Scientist: The target is a bacterial WecB/TagA/CpsF family glycosyltransferase: MSENRMETYFNIRYEFDRERVFRRMDEVLRSGGAGYICVADGHVLSEVQRNREYRNVLNGALLTICDSGWVPVYLKWLLHADRPQYCGAQIFSDAIGMKKYRMMFLGGNRETLDALRRTLEREDPRVKHMPFEELPFCPVDEFDYAAIAGRINEYLPDIVWVSLGAPKQEIFMNRLCPHLQRGLWWPWAPSLTSPPGGISEGPLPGWWTAGWNFSTAFLMNPASK

The starting design is an 88-residue minibinder: MKLTEEEQDELYEKAEKEFDKLMAKAFRLDKEAKRKKNSRRVRRRLRRVKRKMKALAYVLVWLLNGGDSEFFAEEAFRYARFFARLSR

Predicted structure:
Amino acid sequence: MSENRMETYFNIRYEFDRERVFRRMDEVLRSGGAGYICVADGHVLSEVQRNREYRNVLNGALLTICDSGWVPVYLKWLLHADRPQYCGAQIFSDAIGMKKYRMMFLGGNRETLDALRRTLEREDPRVKHMPFEELPFCPVDEFDYAAIAGRINEYLPDIVWVSLGAPKQEIFMNRLCPHLQRGLWWPWAPSLTSPPGGISEGPLPGWWTAGWNFSTAFLMNPASK
Amino acid sequence: MKLTEEEQDELYEKAEKEFDKLMAKAFRLDKEAKRKKNSRRVRRRLRRVKRKMKALAYVLVWLLNGGDSEFFAEEAFRYARFFARLSR
């Protein structure tokens, strides 16, 4: 059933399906639009539960991706809602591997950005000439969003990858997005600077279908082993 | 049980890291079970790991809800003692 395309769990409106993610992205880019995408890891999950403003920022995104390993397991095993896992590292790798997006990379330090450029240009030579820029080390309220947007609008990327850390980066993307003429914002993690081919696989589907009677498991003492 | 927000966040982080370790172990055991012809011992170990993962998922949900669900409280209490041992 595709009629229920996004679902809310833990106060987060998730998109779980890889095909829908890229289809939605390409639709927005084709129409000349702008938006931002969030990747919900543990820091995002915790903050969303306690901070209504942050929750609104997150749910204002075009899409929010599940980056927690345990959430799909909980949904499948305990709520009987079978949802695929499609994490931020896999999305980043897939987007790069398509070799079709005009990209810009913001945040991190120069050493991290240089390492990222070297890693990515081995997969896609176009990356060599894409902008990799540091952001100032300052509170989210102190960024010059108009100046930053001006630099971005001069280049007109399809995707801007942002590394500032949660919750700062989601607030940053939300505040910057209205100033953009075009493009999609994504967070990225420094772990993506690893050597090529270092993408971890998600849980094997077969072991996800093995059902456990939780009432029986509750009566057992699993920690005693 | 009453936890401060800081205590809840600390316990959540430890529980999530432990879940990730169990998931990696489950992945390795699943690969081993599919590779071997006689894998009864490996499949028994895999079932045990999955059982721990299920219980830990209840702890994680309980922590995200600020300890607000009675249904999850019994599982969280069991795993809170487990995590106290791990944190020593």

How does it sit?

Colleague: Every structure and binding verdict here comes from computation, not experiment. The binder's first two helices cover a largely aromatic surface. Its Tyr12, Glu16, Phe19, Leu60, Val61 and Leu64 surround target Trp70, while its Met23, Asp30 and Met53 meet target Trp207. Binder Glu5 and Asp9 form salt bridges with target Arg50.

Scientist: Call the best design so far the parent. Is the candidate with binder replacements Lys52Phe/Phe82Pro worse at binding than the parent?

Colleague: Yes, it is predicted to be far worse. Neither original residue keeps contact with the target, and the candidate has no reliable placement. Proline may disrupt helix 3, although its effect is not isolated.

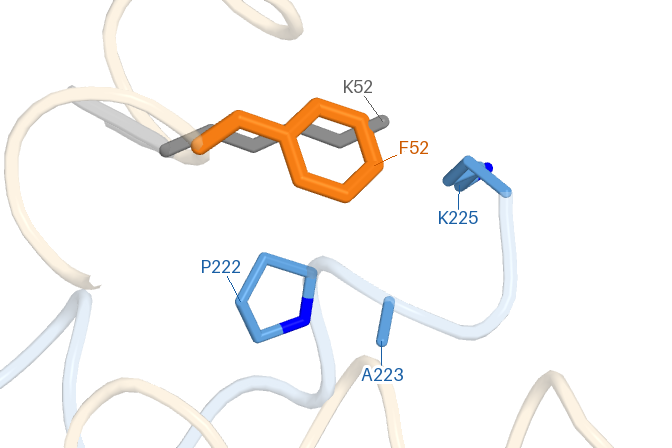
Lys52Phe is overlaid on the parent's pose near target Pro222, Ala223 and Lys225, with the old side chain gray, the new one orange and target residues blue. Each close-up shows one of several predicted models, with close polar atoms joined by dashes; a bond that most other predictions lack is treated as absent in the text.

Scientist: Does Tyr58Ala/Phe72Ala bring a gain of affinity?

Colleague: No, it reduces predicted affinity. Binder Tyr58 rests against target Leu78, which alanine only grazes. Binder Phe72's faint contact with target Tyr74 disappears, and the binder shifts. Removing both rings probably costs packing support.

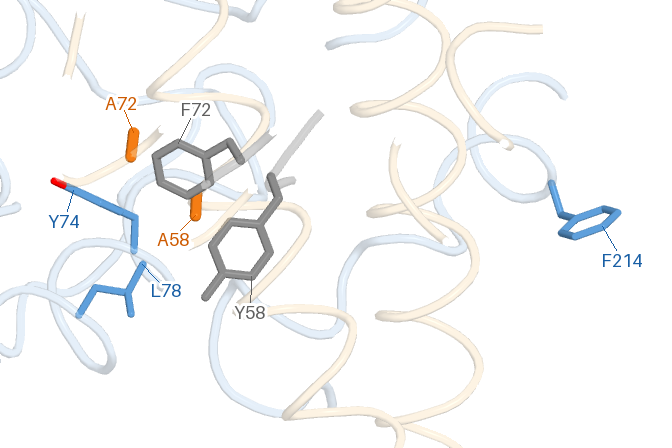
Tyr58Ala/Phe72Ala is shown with target Tyr74, Leu78 and Phe214.

Scientist: Does Lys50Met/Ala57Leu render the binder less effective?

Colleague: No, it is predicted to bind more effectively, and becomes the parent. On helix 2, Ala57 hardly reaches target Trp70 and Tyr74, whereas leucine nestles against both, plus Val73, Trp77 and Leu78. Methionine at 50 keeps target Trp77 and trades Trp212 for Trp207. The binder shifts, adding contacts that include a hydrogen bond from its Ala26 backbone to target Trp207. Better filling of a hydrophobic hollow is a plausible reason, but the replacements share the credit.

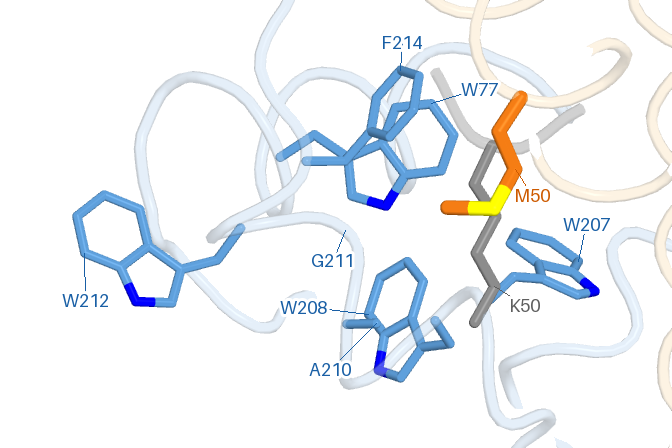
Lys50Met is shown with target Trp77, Trp207 and Trp212.

Scientist: Does Glu5Trp/Arg51Ala leave affinity intact?

Colleague: Yes, predicted affinity is about the same, so the parent stays. Tryptophan lies against target Arg50 as glutamate does, and position 51 goes from no steady contact to brushing target Trp212. Binder Ala26 loses its hydrogen bond without evident net cost.

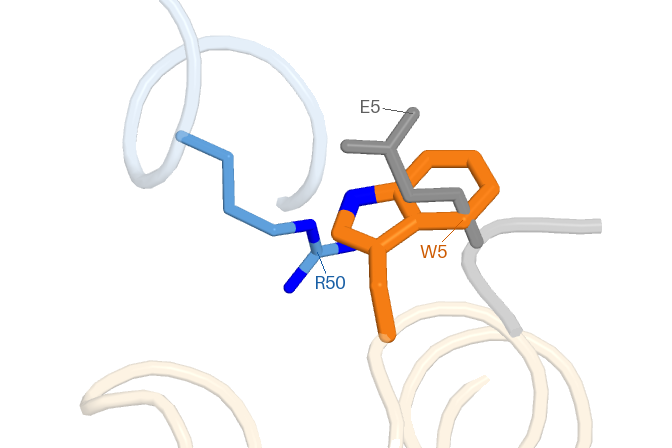
Glu5Trp is shown beside target Arg50.

Scientist: Would you classify Met23Lys/Phe27Glu as affinity-enhancing, affinity-reducing or neutral?

Colleague: Strongly affinity-reducing, by prediction. In the parent, Met23 contacts target Gly69 and Trp207, and binder Phe27 covers target Gly198, Pro205 and Trp207. No convincing bound arrangement emerges for the candidate, perhaps because burying charges against this mostly nonpolar patch is costly.

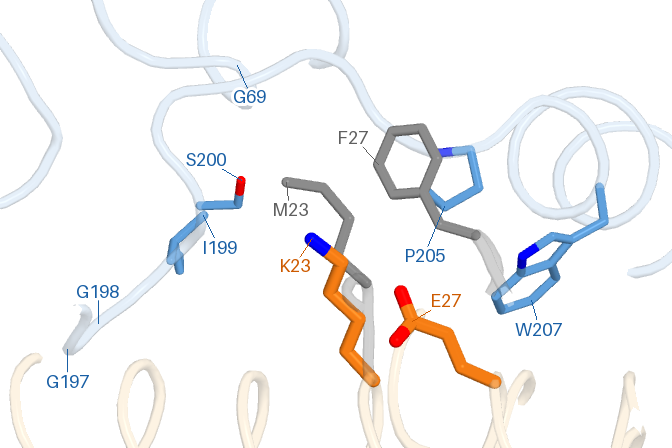
Met23Lys/Phe27Glu is shown with target Gly69, Gly198, Pro205 and Trp207.

Scientist: Is Arg78Lys/Phe82Tyr worse at binding than the parent?

Colleague: No, it is computed to be roughly equivalent, and is not kept. Neither helix 3 position engages the target steadily, before or after, though binder Leu64 picks up target Ser46. These conservative replacements away from the interface seem tolerated.

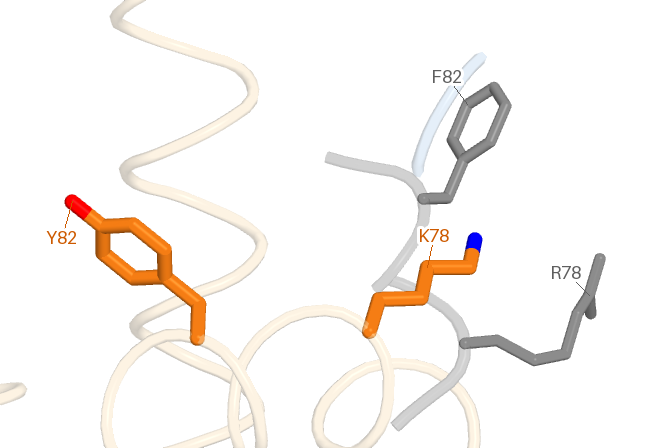
Arg78Lys/Phe82Tyr is shown with the parent overlaid on the new pose and no target residue near enough to draw.

Scientist: Does Phe27Ile/Leu64Met improve affinity?

Colleague: No, predicted affinity falls sharply. Isoleucine at 27 keeps target Trp207 but loses Gly198 and Pro205. Methionine at 64 keeps target Leu45 and Trp70 but loses Phe10 and Gln49. The binder moves, and despite some new packing, its Met23 leaves target Gly69 and its Ala26 and Asp30 lose hydrogen bonds. Loosening two separate patches together may explain the fall.

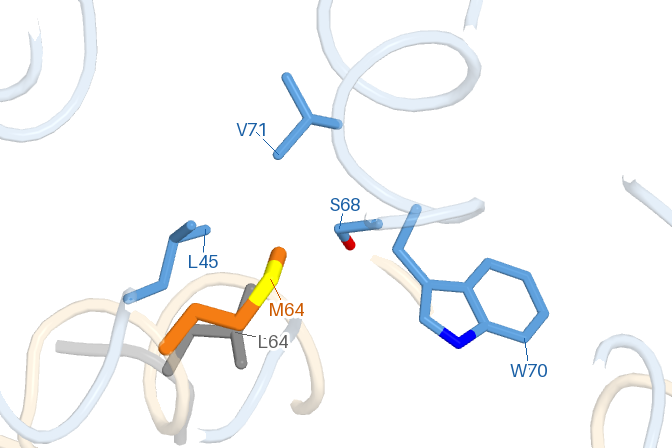
Leu64Met is shown near target Leu45, Ser68, Trp70 and Val71, with the parent overlaid on the new pose.

Scientist: Does Glu16Arg/Met23Asp make binding less effective?

Colleague: Yes, far less effective in the prediction. The parent's Glu16 leans on target Trp70, and its Met23 spans target Gly69 and Trp207. The candidate cannot be placed with confidence. Short, charged aspartate is probably a poor substitute for methionine there, though arginine may also contribute.

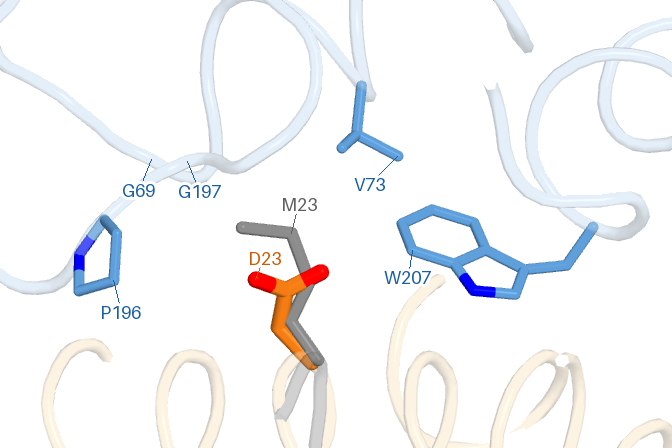
Met23Asp is overlaid on the parent's pose near target Gly69, Val73 and Trp207.

Scientist: Is affinity left intact by Glu5Lys/Phe27Asn?

Colleague: Predicted affinity actually increases, and this becomes the parent. Asparagine gives up phenylalanine's contacts with target Gly198 and Pro205, but stays against Trp207 and hydrogen-bonds to it, while binder Ala26 loses its backbone bond there. Lysine at 5 still lies against target Arg50, now putting like charges together. That looks unhelpful, so an amide partnering the tryptophan is the likelier benefit, although this pair cannot establish it.

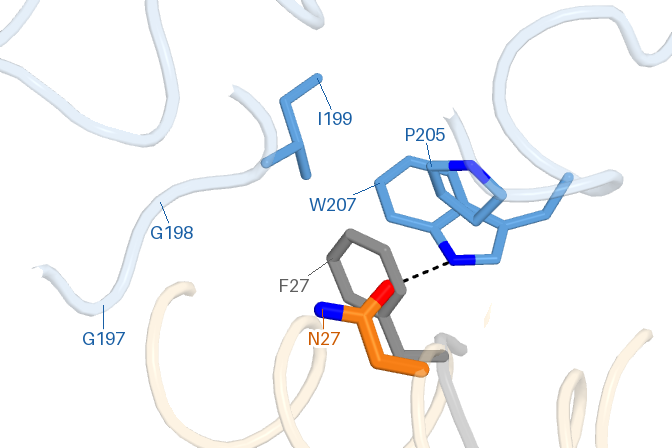
Phe27Asn is shown with target Gly198, Pro205 and Trp207.

Scientist: Is Tyr58Ile/Glu70Lys enhancing, reducing or neutral for affinity?

Colleague: Neutral, as modelled, so the parent stands. In this parent, Tyr58 rests on target Phe218 and Leu219. Isoleucine loses both, and binder Leu57 lets go of target Leu78. The binder's loop position 70 has no lasting contact with either charge. The tyrosine's contacts appear dispensable in this setting.

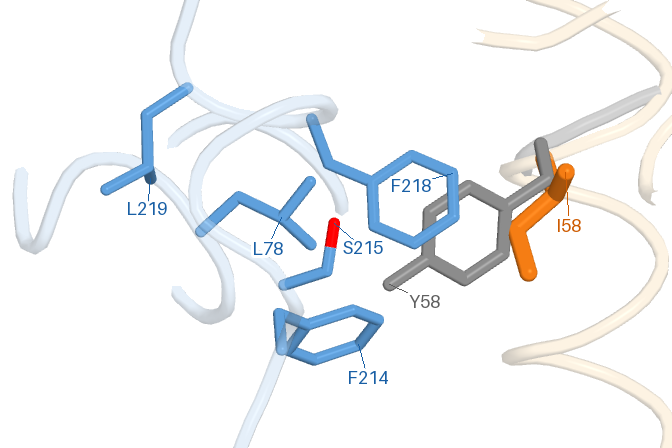
Tyr58Ile is shown with target Leu78, Phe218 and Leu219.

Scientist: Does Lys5Asp/Ala76Gln bind worse than the parent?

Colleague: No, it is expected to bind about equally, and is not adopted. Aspartate turns the like-charge pairing with target Arg50 into a salt bridge, and glutamine reaches target Phe218 where alanine has no steady contact. Both look favorable, so the contacts do not explain the lack of gain.

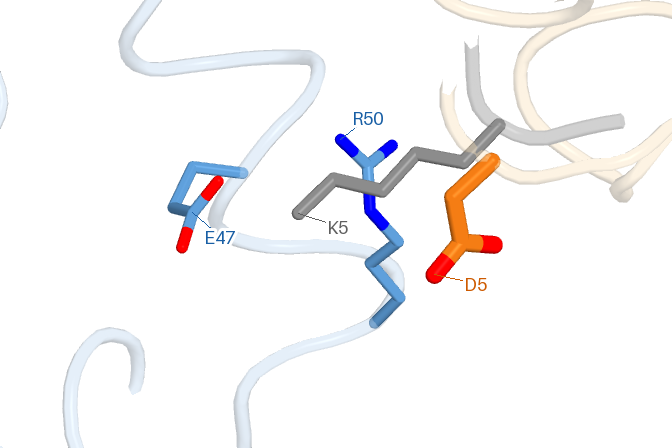
Lys5Asp is shown with target Glu47 and Arg50.

Scientist: Is Met23Lys/Leu60Phe a gain-of-affinity pair?

Colleague: No, it greatly reduces computed affinity. The parent's Met23 sits against target Gly69 and Trp207, and its Leu60 against target Trp70. The candidate yields no dependable complex. A buried charge at 23, crowding by the ring at 60, or both could be responsible.

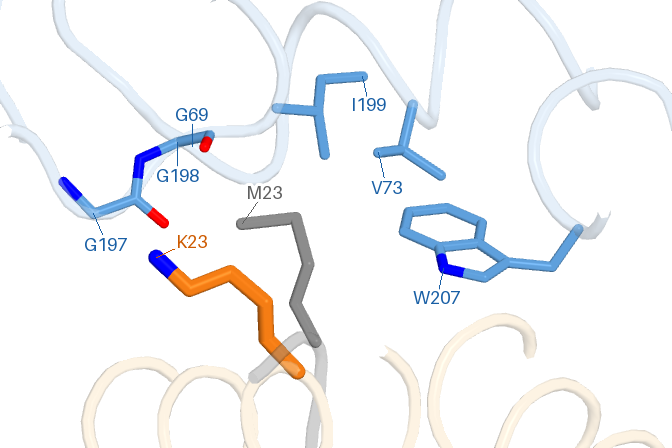
Met23Lys is overlaid on the parent's pose near target Gly69, Val73 and Trp207.

Scientist: Does Phe71Tyr/Ala73Ser render the binder less effective?

Colleague: No, it is predicted to be about equally effective, and the parent remains. Loop position 71 goes from skimming target Phe218 to skimming Asn221 and Ser224. Unlike alanine, serine at 73 contacts target Phe218 and hydrogen-bonds to its backbone. Binder Tyr12 loses its packing against target Trp70, possibly offsetting that gain.

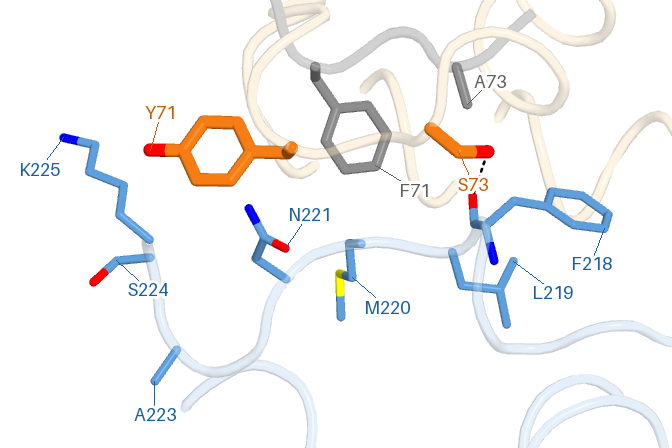
Phe71Tyr/Ala73Ser is shown with target Phe218, Asn221 and Ser224.

Scientist: Does Phe19Leu/Leu60Gln preserve affinity?

Colleague: No, modelled affinity drops steeply. The parent's Phe19 presses on target Trp70 and Val73, and its Leu60 meets the same tryptophan from the other helix. The candidate's position is uncertain. Shrinking one side chain and making the other polar probably weakens the hydrophobic enclosure around that ring.

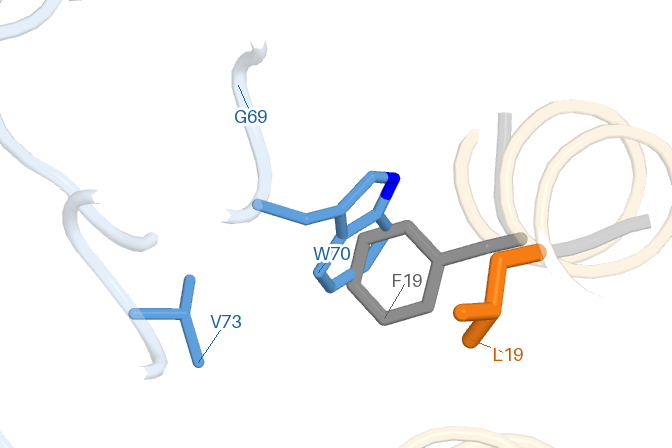
Phe19Leu is shown with target Gly69, Trp70 and Val73.

Scientist: How would you classify the effect of Tyr12Phe/Asn65Gln on affinity?

Colleague: Neutral by prediction, so it is not carried forward. Phenylalanine keeps tyrosine's packing against target Gly42 and Trp70 but lacks the hydroxyl for the hydrogen bond to Trp70. Binder Glu16 forms one instead, which may compensate. Position 65 has no steady contact either way, and binder Leu57 loses target Leu78.

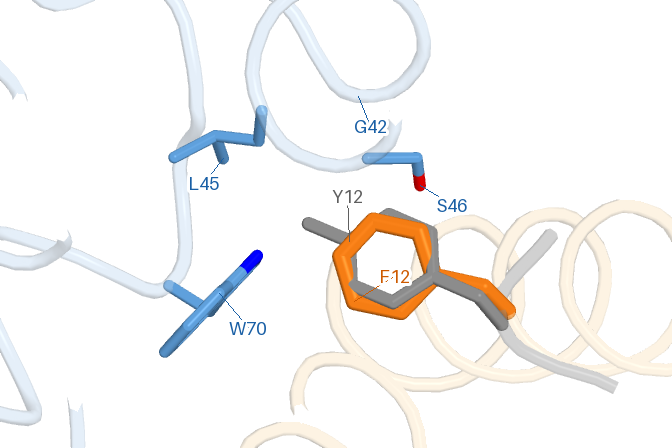
Tyr12Phe is shown with target Gly42, Leu45, Ser46 and Trp70.

Scientist: Is Met53Val/Leu60Met worse at binding than the parent?

Colleague: Yes, it is predicted to be much worse. The parent's Met53 bridges target Trp77 and Trp207, while its Leu60 adjoins target Trp70. No trustworthy placement emerges for the candidate. Valine may be too short for that bridge and is less suited to a helix, while methionine may fit differently from leucine.

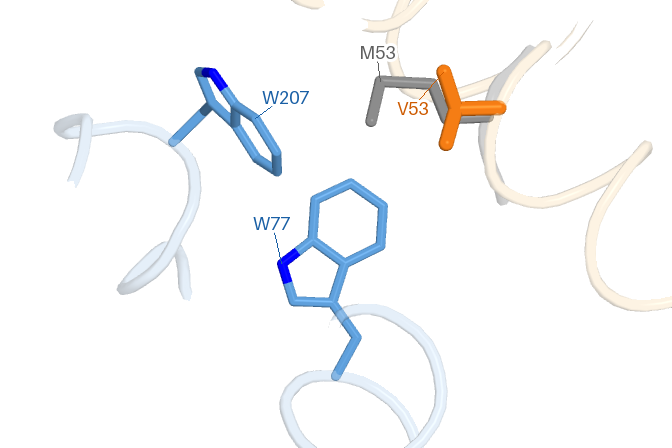
Met53Val is overlaid on the parent's pose beside target Trp77 and Trp207.

Scientist: Which design is best overall?

Colleague: The one carrying Glu5Lys/Phe27Asn/Lys50Met/Ala57Leu. It is predicted to bind far better than the start, with a confidently modelled interface.

Its sequence is: MKLTKEEQDELYEKAEKEFDKLMAKANRLDKEAKRKKNSRRVRRRLRRVMRKMKALLYVLVWLLNGGDSEFFAEEAFRYARFFARLSR

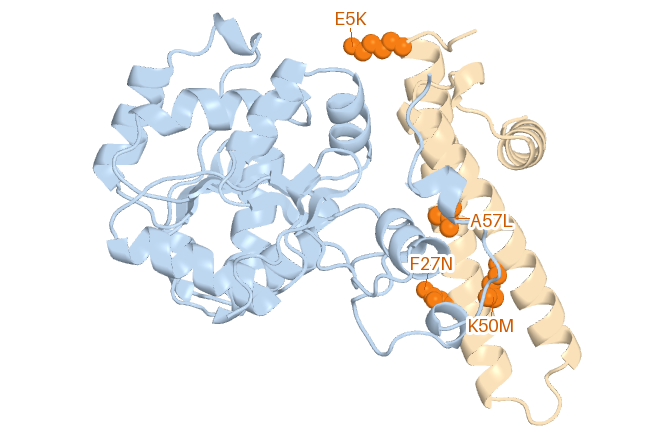
The final complex shows the target in pale blue and the binder in pale orange, with side chains that differ from the start as orange spheres.

Scientist: What does this target want from a binder?

Colleague: The predictions favor close hydrophobic packing around target Trp70, Trp77 and Trp207. The first is enclosed by aromatic rings at binder positions 12 and 19 and aliphatic side chains at 57, 60, 61 and 64. Binder Met50 and Met53 span the other two, and binder Met23 adds cover for target Trp207. Polar groups fit where they find partners, as binder Asn27 does with target Trp207 and binder Asp30 with the backbone of target Gly206.

Binder Asp9 keeps a salt bridge to target Arg50, but the charge at binder position 5 seems to matter little, and extra contacts with target Phe218 bring no clear gain. The predictions argue against charge at binder position 23, proline in helix 3, and stripping the rings from both 58 and 72. They also suggest caution in altering binder Phe19, Met53, Leu60 or Leu64. Because the replacements all come in pairs, these preferences for single positions remain inferences.